# A nanobody against a PVC group acylphosphatase

The covered surface of this acylphosphatase, from the PVC group of bacteria, comprised a helical face, a glycine-rich loop leading into it, and neighboring strands reaching the C-terminus.

Target sequence: MKGHSKQHIRCIFHGRVQGVGFRYTTLHVAGRYDVAGHVRNMPDGTVELVAEGAPGEIEKFIAEVEKRMERYISHKTVERSNQIAGLEGFDIAF

Starting nanobody sequence: QVQLQESGGGLVQPGGSLRLSCAASGSTLSNYDVGWYRQAPGKQRELVAAIGSGGNTVYADSVKGRFTISRDNAKNTVYLQMNSLKPEDTAVYYCTADSNTEPRRYWGQGTQVTVSS

Structure prediction before any mutation:
């Protein structure tokens, strides 16, 4: 596989996901992978995670976040796209 | 509005210890995720440790086992206990408070930590 396209993914995590260190855990984990994007608390009590990068990197990143936070997550919804926004860096958003 | 005041910084020899405090006024920290960041001259600001309103903690790999973040809601204060300090830990340390109910982050003014023989 010579070509690898970047992917844009938006995850919404549901459950008891706010106030449990989800955003900071995600920020810490993001530093281990070649991904860009953000994580933020949504007004409805969910957590939004946006990531751009190689699909394999994104999958590893999200899997590690889910593993660390699994006791708090009831489910997630996922949207994937090849339309890249060109995000740089990873941080907590507001 | 939340105002954050860091204290406890200073000059310390390698191997020494310091305890930083982040005291809040204007609102209680019990509903905030609180983070400690640091920035050395010429470097980007980086997360050091964080504690969620529910008590979960996160540490940068470079400080795991040496630093401990804790929260005392009765005193409206978050602490960073820094043990086994190294010259690489030299930086200005900032605390932040991230609201769970508003899209806001509050920053302290910073406290200098210098680790030098």
């Amino acid at each position: 596989m010579k070509g690898h396209s970047k992917q844009h993914i938006r995850c919404i995590f549901h459950g008891r996901v706010q106030g449990v260190g989800f955003r900071y855990t995600t920020l810490h984990v993001a530093g281990r992978y070649d991904v860009a994007g953000h994580v933020r608390n949504m007004p409805d009590g969910t957590v939004e995670l946006v990531a751009e990068g190689a699909p394999g990197e994104i999958e590893k990143f999200i899997a590690e976040v889910e593993k660390r936070m699994e006791r708090y997550i009831s489910h997630k919804t996922v949207e994937r796209s090849n339309q890249i926004a060109g995000l740089e860096g990873f941080d907590i958003a507001f | 509005q939340v105002q954050l005041q860091e204290s406890g910084g200073g000059l310390v020899q390698p191997g020494g210890s310091l305890r930083l405090s982040c005291a809040a006024s204007g609102s209680t920290l019990s509903n905030y995720d609180v983070g400690w960041y640091r920035q050395a001259p010429g470097k980007q600001r980086e997360l050091v440790a964080a504690i969620g309103s529910g008590g979960n903690t996160v540490y940068a790999d470079s400080v795991k086992g040496r630093f401990t973040i804790s929260r005392d809601n009765a005193k409206n204060t978050v602490y960073l206990q820094m043990n086994s300090l190294k010259p690489e830990d030299t930086a200005v340390y900032y605390c932040t408070a991230d609201s769970n109910t508003e899209p806001r982050r509050y920053w302290g003014q910073g406290t200098q930590v210098t680790v030098s023989s």

All structures and binding outcomes here were computed, not measured. Numbering runs sequentially along each chain, without an antibody scheme, and substitutions always refer to the binder.

Initially, the binder's framework and all its CDRs surrounded target Tyr24 on the helix. CDR1 formed a salt bridge with target Arg23, CDR2 followed target Gly19 and Val20, and CDR3 reached target Phe94.

## The glycine-rich loop and the C-terminus

G54S+N56D+P103D was predicted to be neutral, and the starting design remained the running best. In CDR2, Ser54 added a hydrogen bond to the target Gly19 backbone, while Asp56 lost one to the target Val20 backbone. In CDR3, Asp103 still lay against target Phe94. Gains and losses may have cancelled.

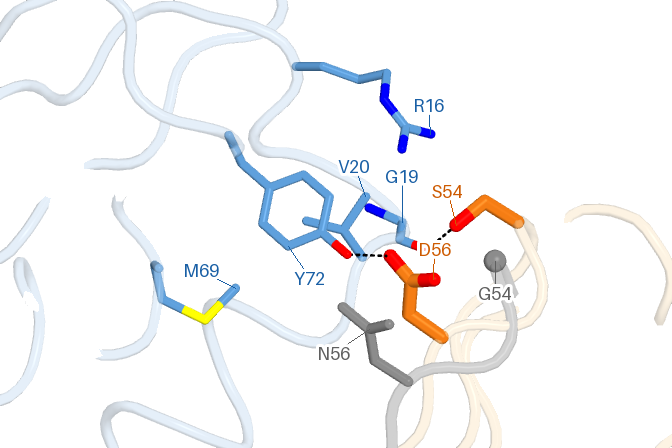
N56D and G54S near target Gly19, Val20 and Tyr72, with old side chains gray, new ones orange and target residues blue. Dashes in these pictures mark polar contacts in a single prediction; some don't hold up in repeat predictions, and the text doesn't count them.

S53N+P103Y+R105F was predicted to be strongly deleterious. Binder Ser53 had hydrogen-bonded to target Gly19, Pro103 and Arg105 had met target Phe94, and Arg105 had also bonded to target Tyr24. The candidate could not be placed reliably, leaving the cause unresolved.

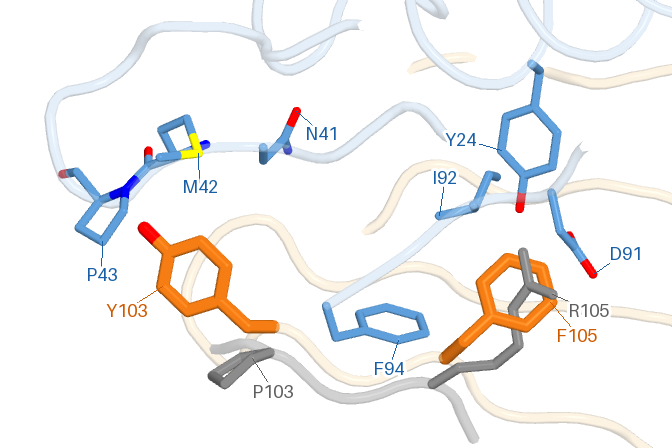
R105F and P103Y near target Tyr24, Ile92 and Phe94.

R105H alone made predicted binding much weaker, with no dependable placement. Histidine is shorter and mostly uncharged, so it probably could not reproduce arginine's reach across target Phe94 to Tyr24.

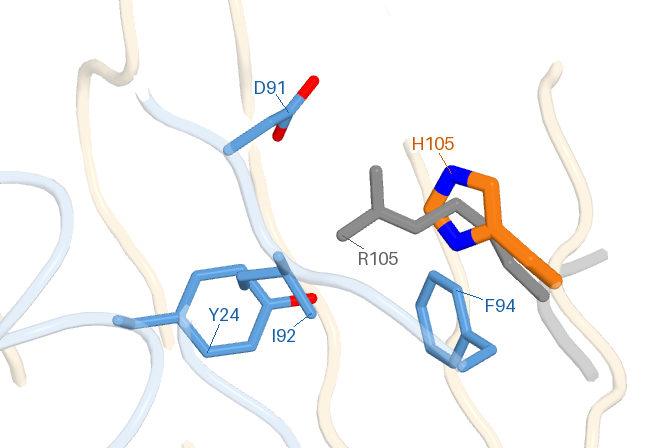
R105H near target Tyr24, Asp91 and Phe94.

## Around target Arg23 and Tyr24

For D33Q+G35S+V58I, predicted binding was far weaker and the binding mode uncertain. The candidate removed the CDR1 charge paired with target Arg23, added a side chain near target Tyr24, and enlarged a CDR2 valine lying against the helix. Any of these could have mattered.

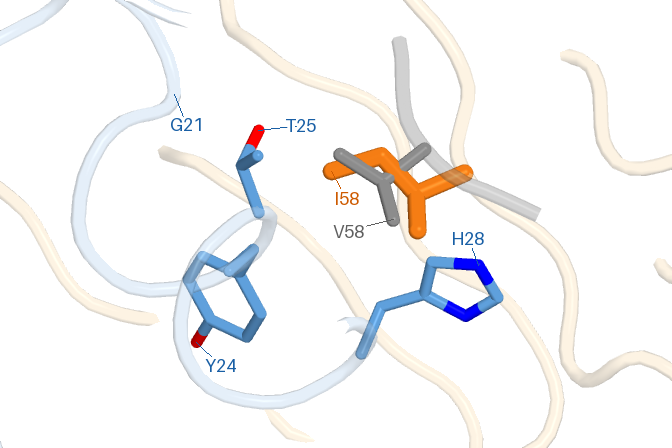
V58I near target Tyr24, Thr25 and His28.

D98L was predicted to be beneficial and became the running best. In CDR3, aspartate had hydrogen-bonded to target Tyr24 and touched Phe94. Leucine gave up that bond but nestled among target Arg23, Tyr24, Ile92 and Phe94. This largely nonpolar site probably suited a hydrocarbon better than a carboxylate, which is costly to shield from water.

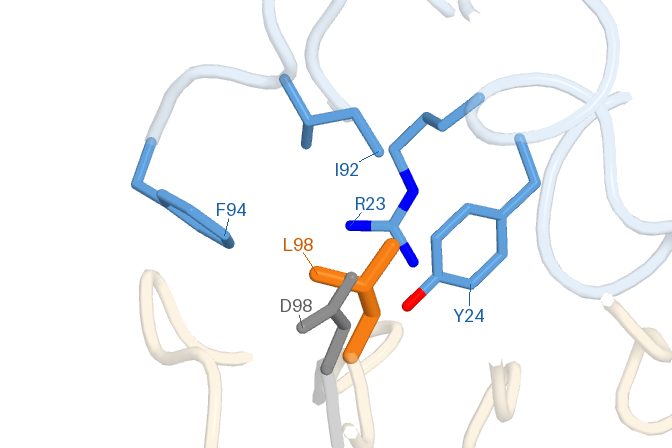
D98L among target Arg23, Tyr24, Ile92 and Phe94.

G35T+S99T+R104N was predicted to be strongly deleterious, and yielded no trustworthy complex. In CDR3, the Ser99 backbone had bonded to target Arg23 and Arg104 had grazed target Phe94. Branched threonines might have crowded position 35 or constrained the loop at 99.

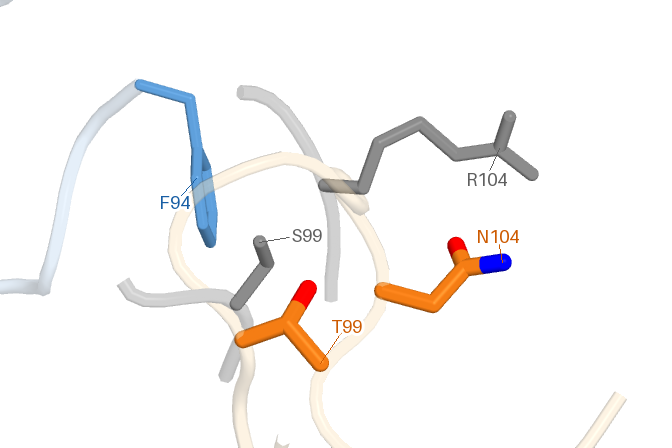
S99T and R104N near target Phe94.

## CDR2 and the CDR3 backbone

Predicted binding was much weaker with N56R+R104Y. Binder Asn56 had bonded to the target Val20 backbone, whereas the longer arginine reached target Arg68 and Met69. Tyr104 remained peripheral. Binder Ser53 also lost its backbone bond to target Gly19, suggesting that CDR2 had been displaced.

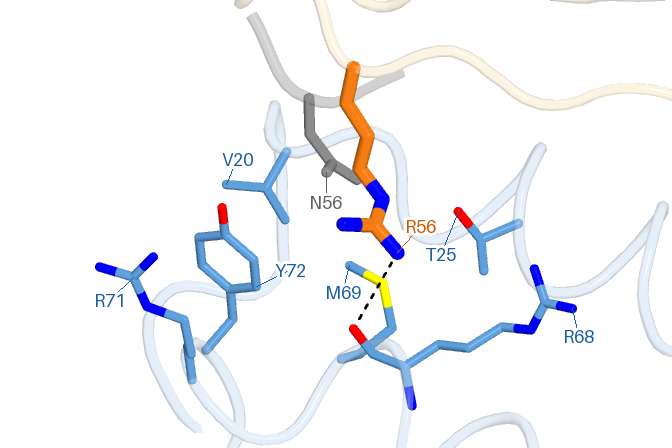
N56R near target Val20, Arg68 and Met69.

Y59I+S99G strengthened predicted binding and was carried forward. CDR2 position 59 only brushed target His28 before and after, and Gly99 kept the backbone bond to target Arg23. Binder Thr96 regained a hydrogen bond to target Tyr24, while Val58 lost contact with that ring. The contacts did not clearly explain the gain.

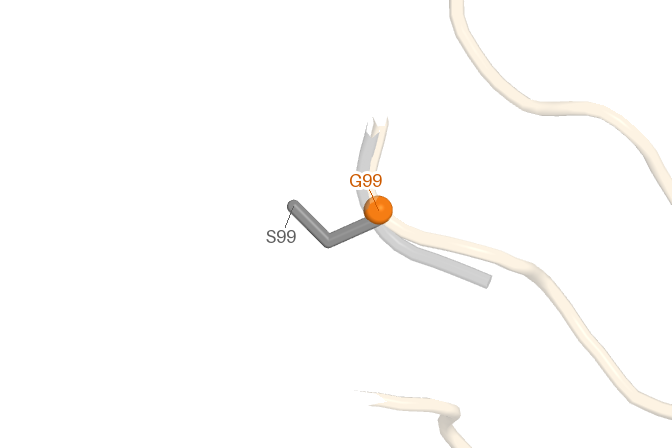
S99G, with no target residue close enough to be drawn.

S53Q was predicted to be beneficial and joined the running best. Glutamine kept the backbone-to-backbone bond with target Gly19 and exchanged serine's side-chain bond for close packing. Glycine leaves its backbone exposed, and the longer side chain may have covered it better.

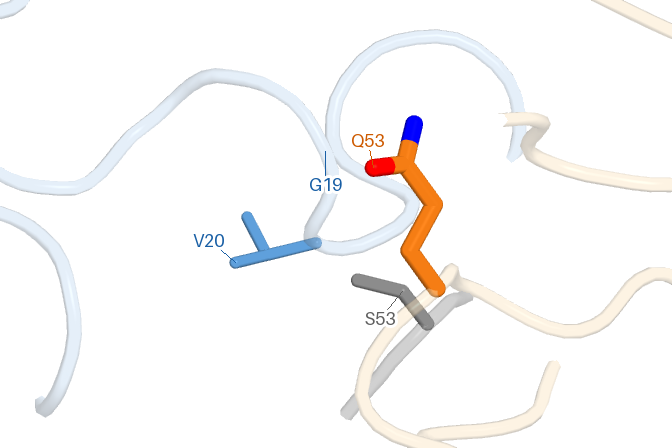
S53Q beside target Gly19 and Val20.

## The helical face and its edges

G35N+V58Y+E102D was predicted to be strongly deleterious, with no reliable docking. Binder Val58 had rested against target Thr25 and His28, where tyrosine may have been too large. Asn35 also added bulk near target Tyr24, while CDR3 position 102 had been marginal to the interface.

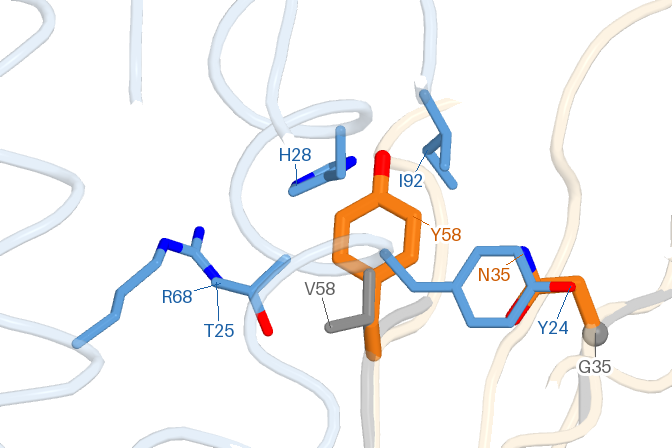
V58Y and G35N near target Tyr24, Thr25 and His28, with the variant laid onto the earlier design's pose.

With D33L, predicted binding was far weaker and no convincing complex emerged. The aspartate had paired with target Arg23, bonded to the Gly21 backbone and touched Tyr24. Leucine is similar in size but cannot make those polar interactions, a likely reason for the loss.

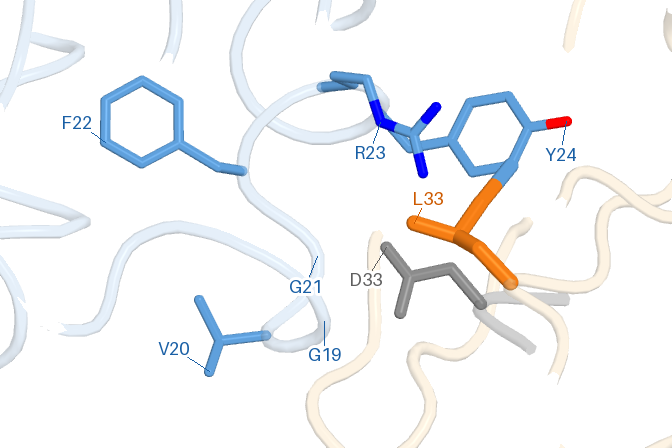
D33L near target Gly21, Arg23 and Tyr24.

V34I+A50T+Q53P was predicted to be deleterious. Ile34 in CDR1 made no steady contact, and Thr50 in CDR2 met target Tyr24 as alanine had. Pro53 lost the packing and backbone bond with target Gly19. Proline lacks an amide hydrogen and restricts the backbone, making it a plausible but unisolated cause.

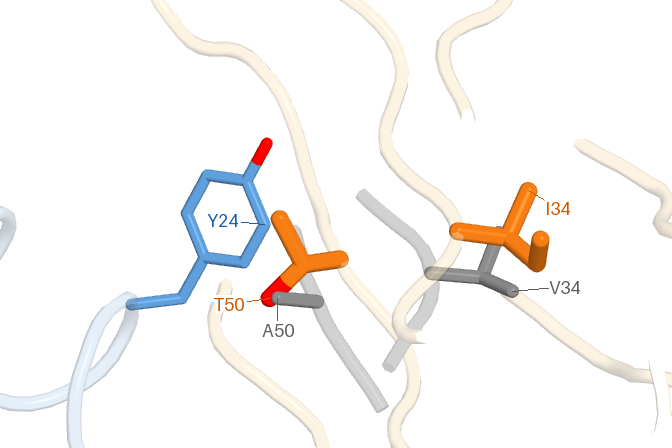
A50T and V34I near target Tyr24.

G35F+N100H+E102Y greatly weakened predicted binding, leaving the nanobody's position uncertain. Asn100 in CDR3 had bridged target Gly19 and Asn41 through hydrogen bonds, which histidine might not preserve. Every replacement of binder Gly35 had fared badly, suggesting little room near target Tyr24, though none was tested alone.

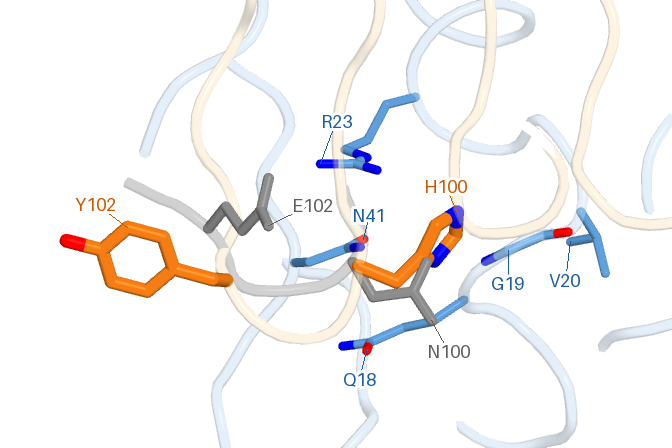
N100H and E102Y near target Gly19, Arg23 and Asn41, with the variant laid onto the earlier design's pose.

## The Ile92 and Phe94 patch and the opposite rim

L98D+P103G was predicted to be strongly deleterious. Asp98 recovered its hydrogen bond to target Tyr24 but lost leucine's packing against target Arg23 and Ile92, consistent with a preference for nonpolar contact there. Gly103 stayed marginal to target Phe94 and may have loosened CDR3.

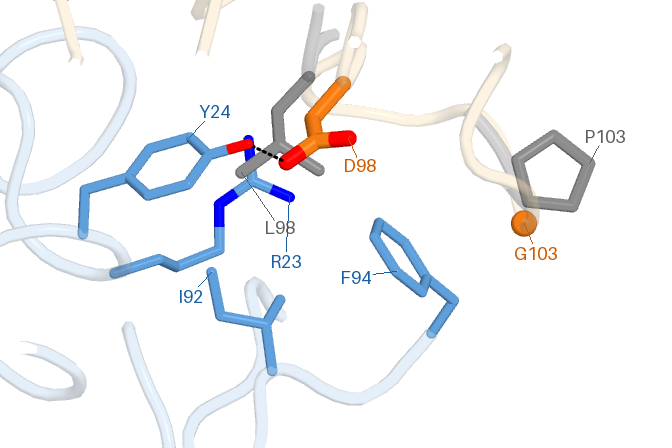
L98D and P103G near target Tyr24, Ile92 and Phe94.

Predicted binding was stronger with G52A+G54L+R104K, which became the running best. Both CDR2 glycines had only skimmed the target loop. Ala52 and Leu54 now pressed against target Val20, and Leu54 formed a backbone bond with target Gly19. Lys104 stayed peripheral, so better coverage of the loop was the likeliest explanation.

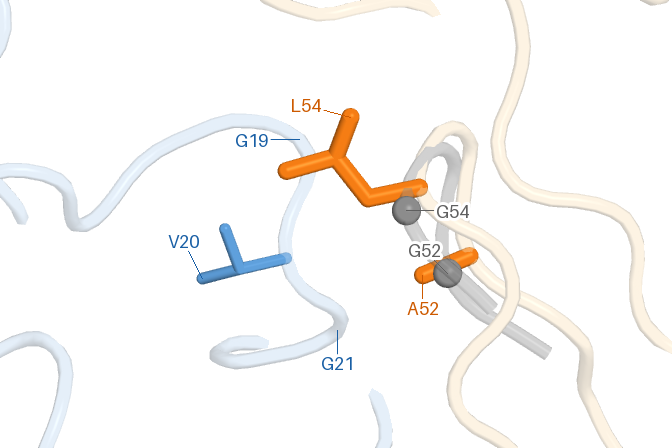
G52A and G54L beside target Gly19, Val20 and Gly21.

A50V+I59G+L98F was predicted to be strongly deleterious. Val50 still met target Tyr24, and Gly59 remained at the fringe of target His28. Phe98 touched target Tyr24 and Phe94 but no longer Arg23 or Ile92. A flat ring may have fitted less well than leucine, although the other substitutions could have contributed.

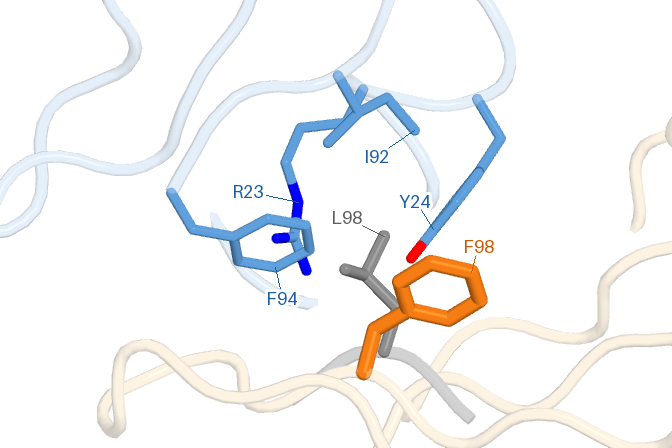
L98F among target Arg23, Tyr24, Ile92 and Phe94.

## CDR1 and its neighbors

V34L was predicted to be beneficial and was kept. Valine had grazed target Tyr24, and leucine had no steady target contact. Elsewhere, binder Asn100 gained hydrogen bonds to target Arg23 and Asn41, and Leu54 shifted from target Val20 to Gly19. The effect was presumably indirect, perhaps through packing within the nanobody.

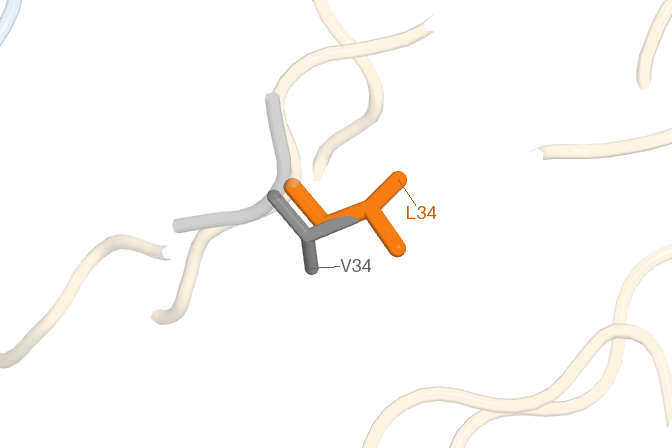
V34L, with no target residue close enough to be drawn.

D33N made predicted binding weaker. Asparagine retained the contact with target Tyr24 but lost the salt bridge to Arg23. Because the two side chains have nearly the same shape, the result pointed to the value of the negative charge.

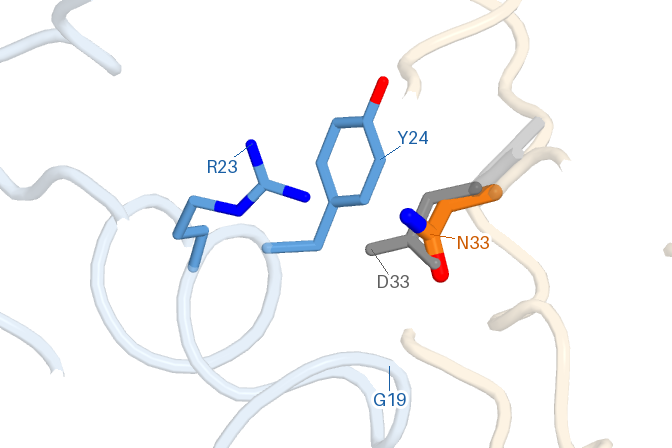
D33N near target Gly19, Arg23 and Tyr24.

L54D+L98G+K104V was predicted to be strongly deleterious. Asp54 touched target Val20 but lost the bond and packing with target Gly19, while Gly98 and Val104 made no steady contact. Vacating the site between target Arg23, Tyr24, Ile92 and Phe94 probably contributed.

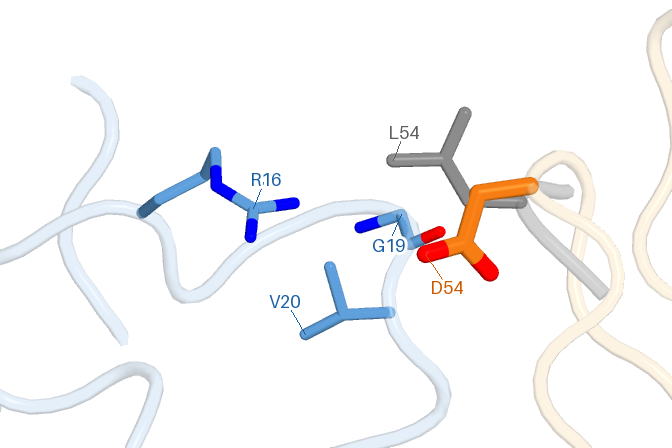
L54D near target Arg16, Gly19 and Val20.

## The complete interface

The best design overall carried V34L+G52A+S53Q+G54L+Y59I+D98L+S99G+R104K. Its predicted binding was far stronger than that of the starting nanobody, and its interface was modelled with confidence.

Final nanobody sequence: QVQLQESGGGLVQPGGSLRLSCAASGSTLSNYDLGWYRQAPGKQRELVAAIAQLGNTVIADSVKGRFTISRDNAKNTVYLQMNSLKPEDTAVYYCTALGNTEPKRYWGQGTQVTVSS

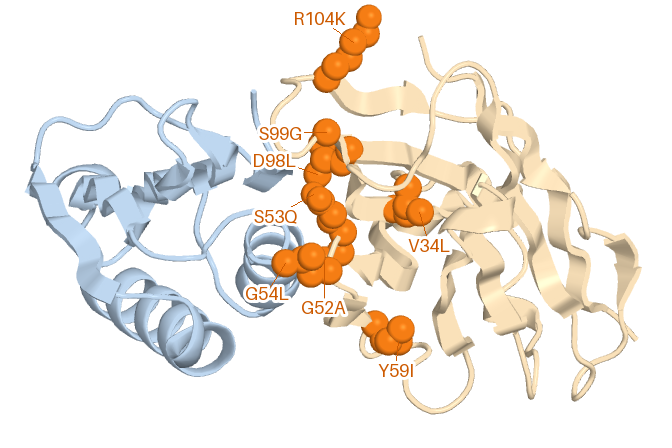
The final complex, with the target pale blue, the binder pale orange and side chains that differ from the start as orange spheres.

The predictions favored an interface centered on target Tyr24, surrounded by binder Tyr37, Leu47, Ala50, Val58 and Leu98. The clearest preferences, each isolated by a single substitution, were a negative charge at binder position 33 for target Arg23, leucine over aspartate at 98 for the nonpolar patch, arginine over histidine at 105 beside target Phe94, glutamine over serine at 53, and leucine over valine at 34.

With less certainty, they favored alanine at 52 and leucine at 54 to cover target Gly19 and Val20, and asparagines at 56 and 100, which bonded to target Tyr72 and to Arg23 and Asn41, respectively. Neutralizing binder Asp33 was disfavored outright. Added bulk at 35, 50 or 58, proline at 53, arginine at 56, and phenylalanine or glycine at 98 appeared only in combinations with weaker predicted binding, and are best avoided until tested separately.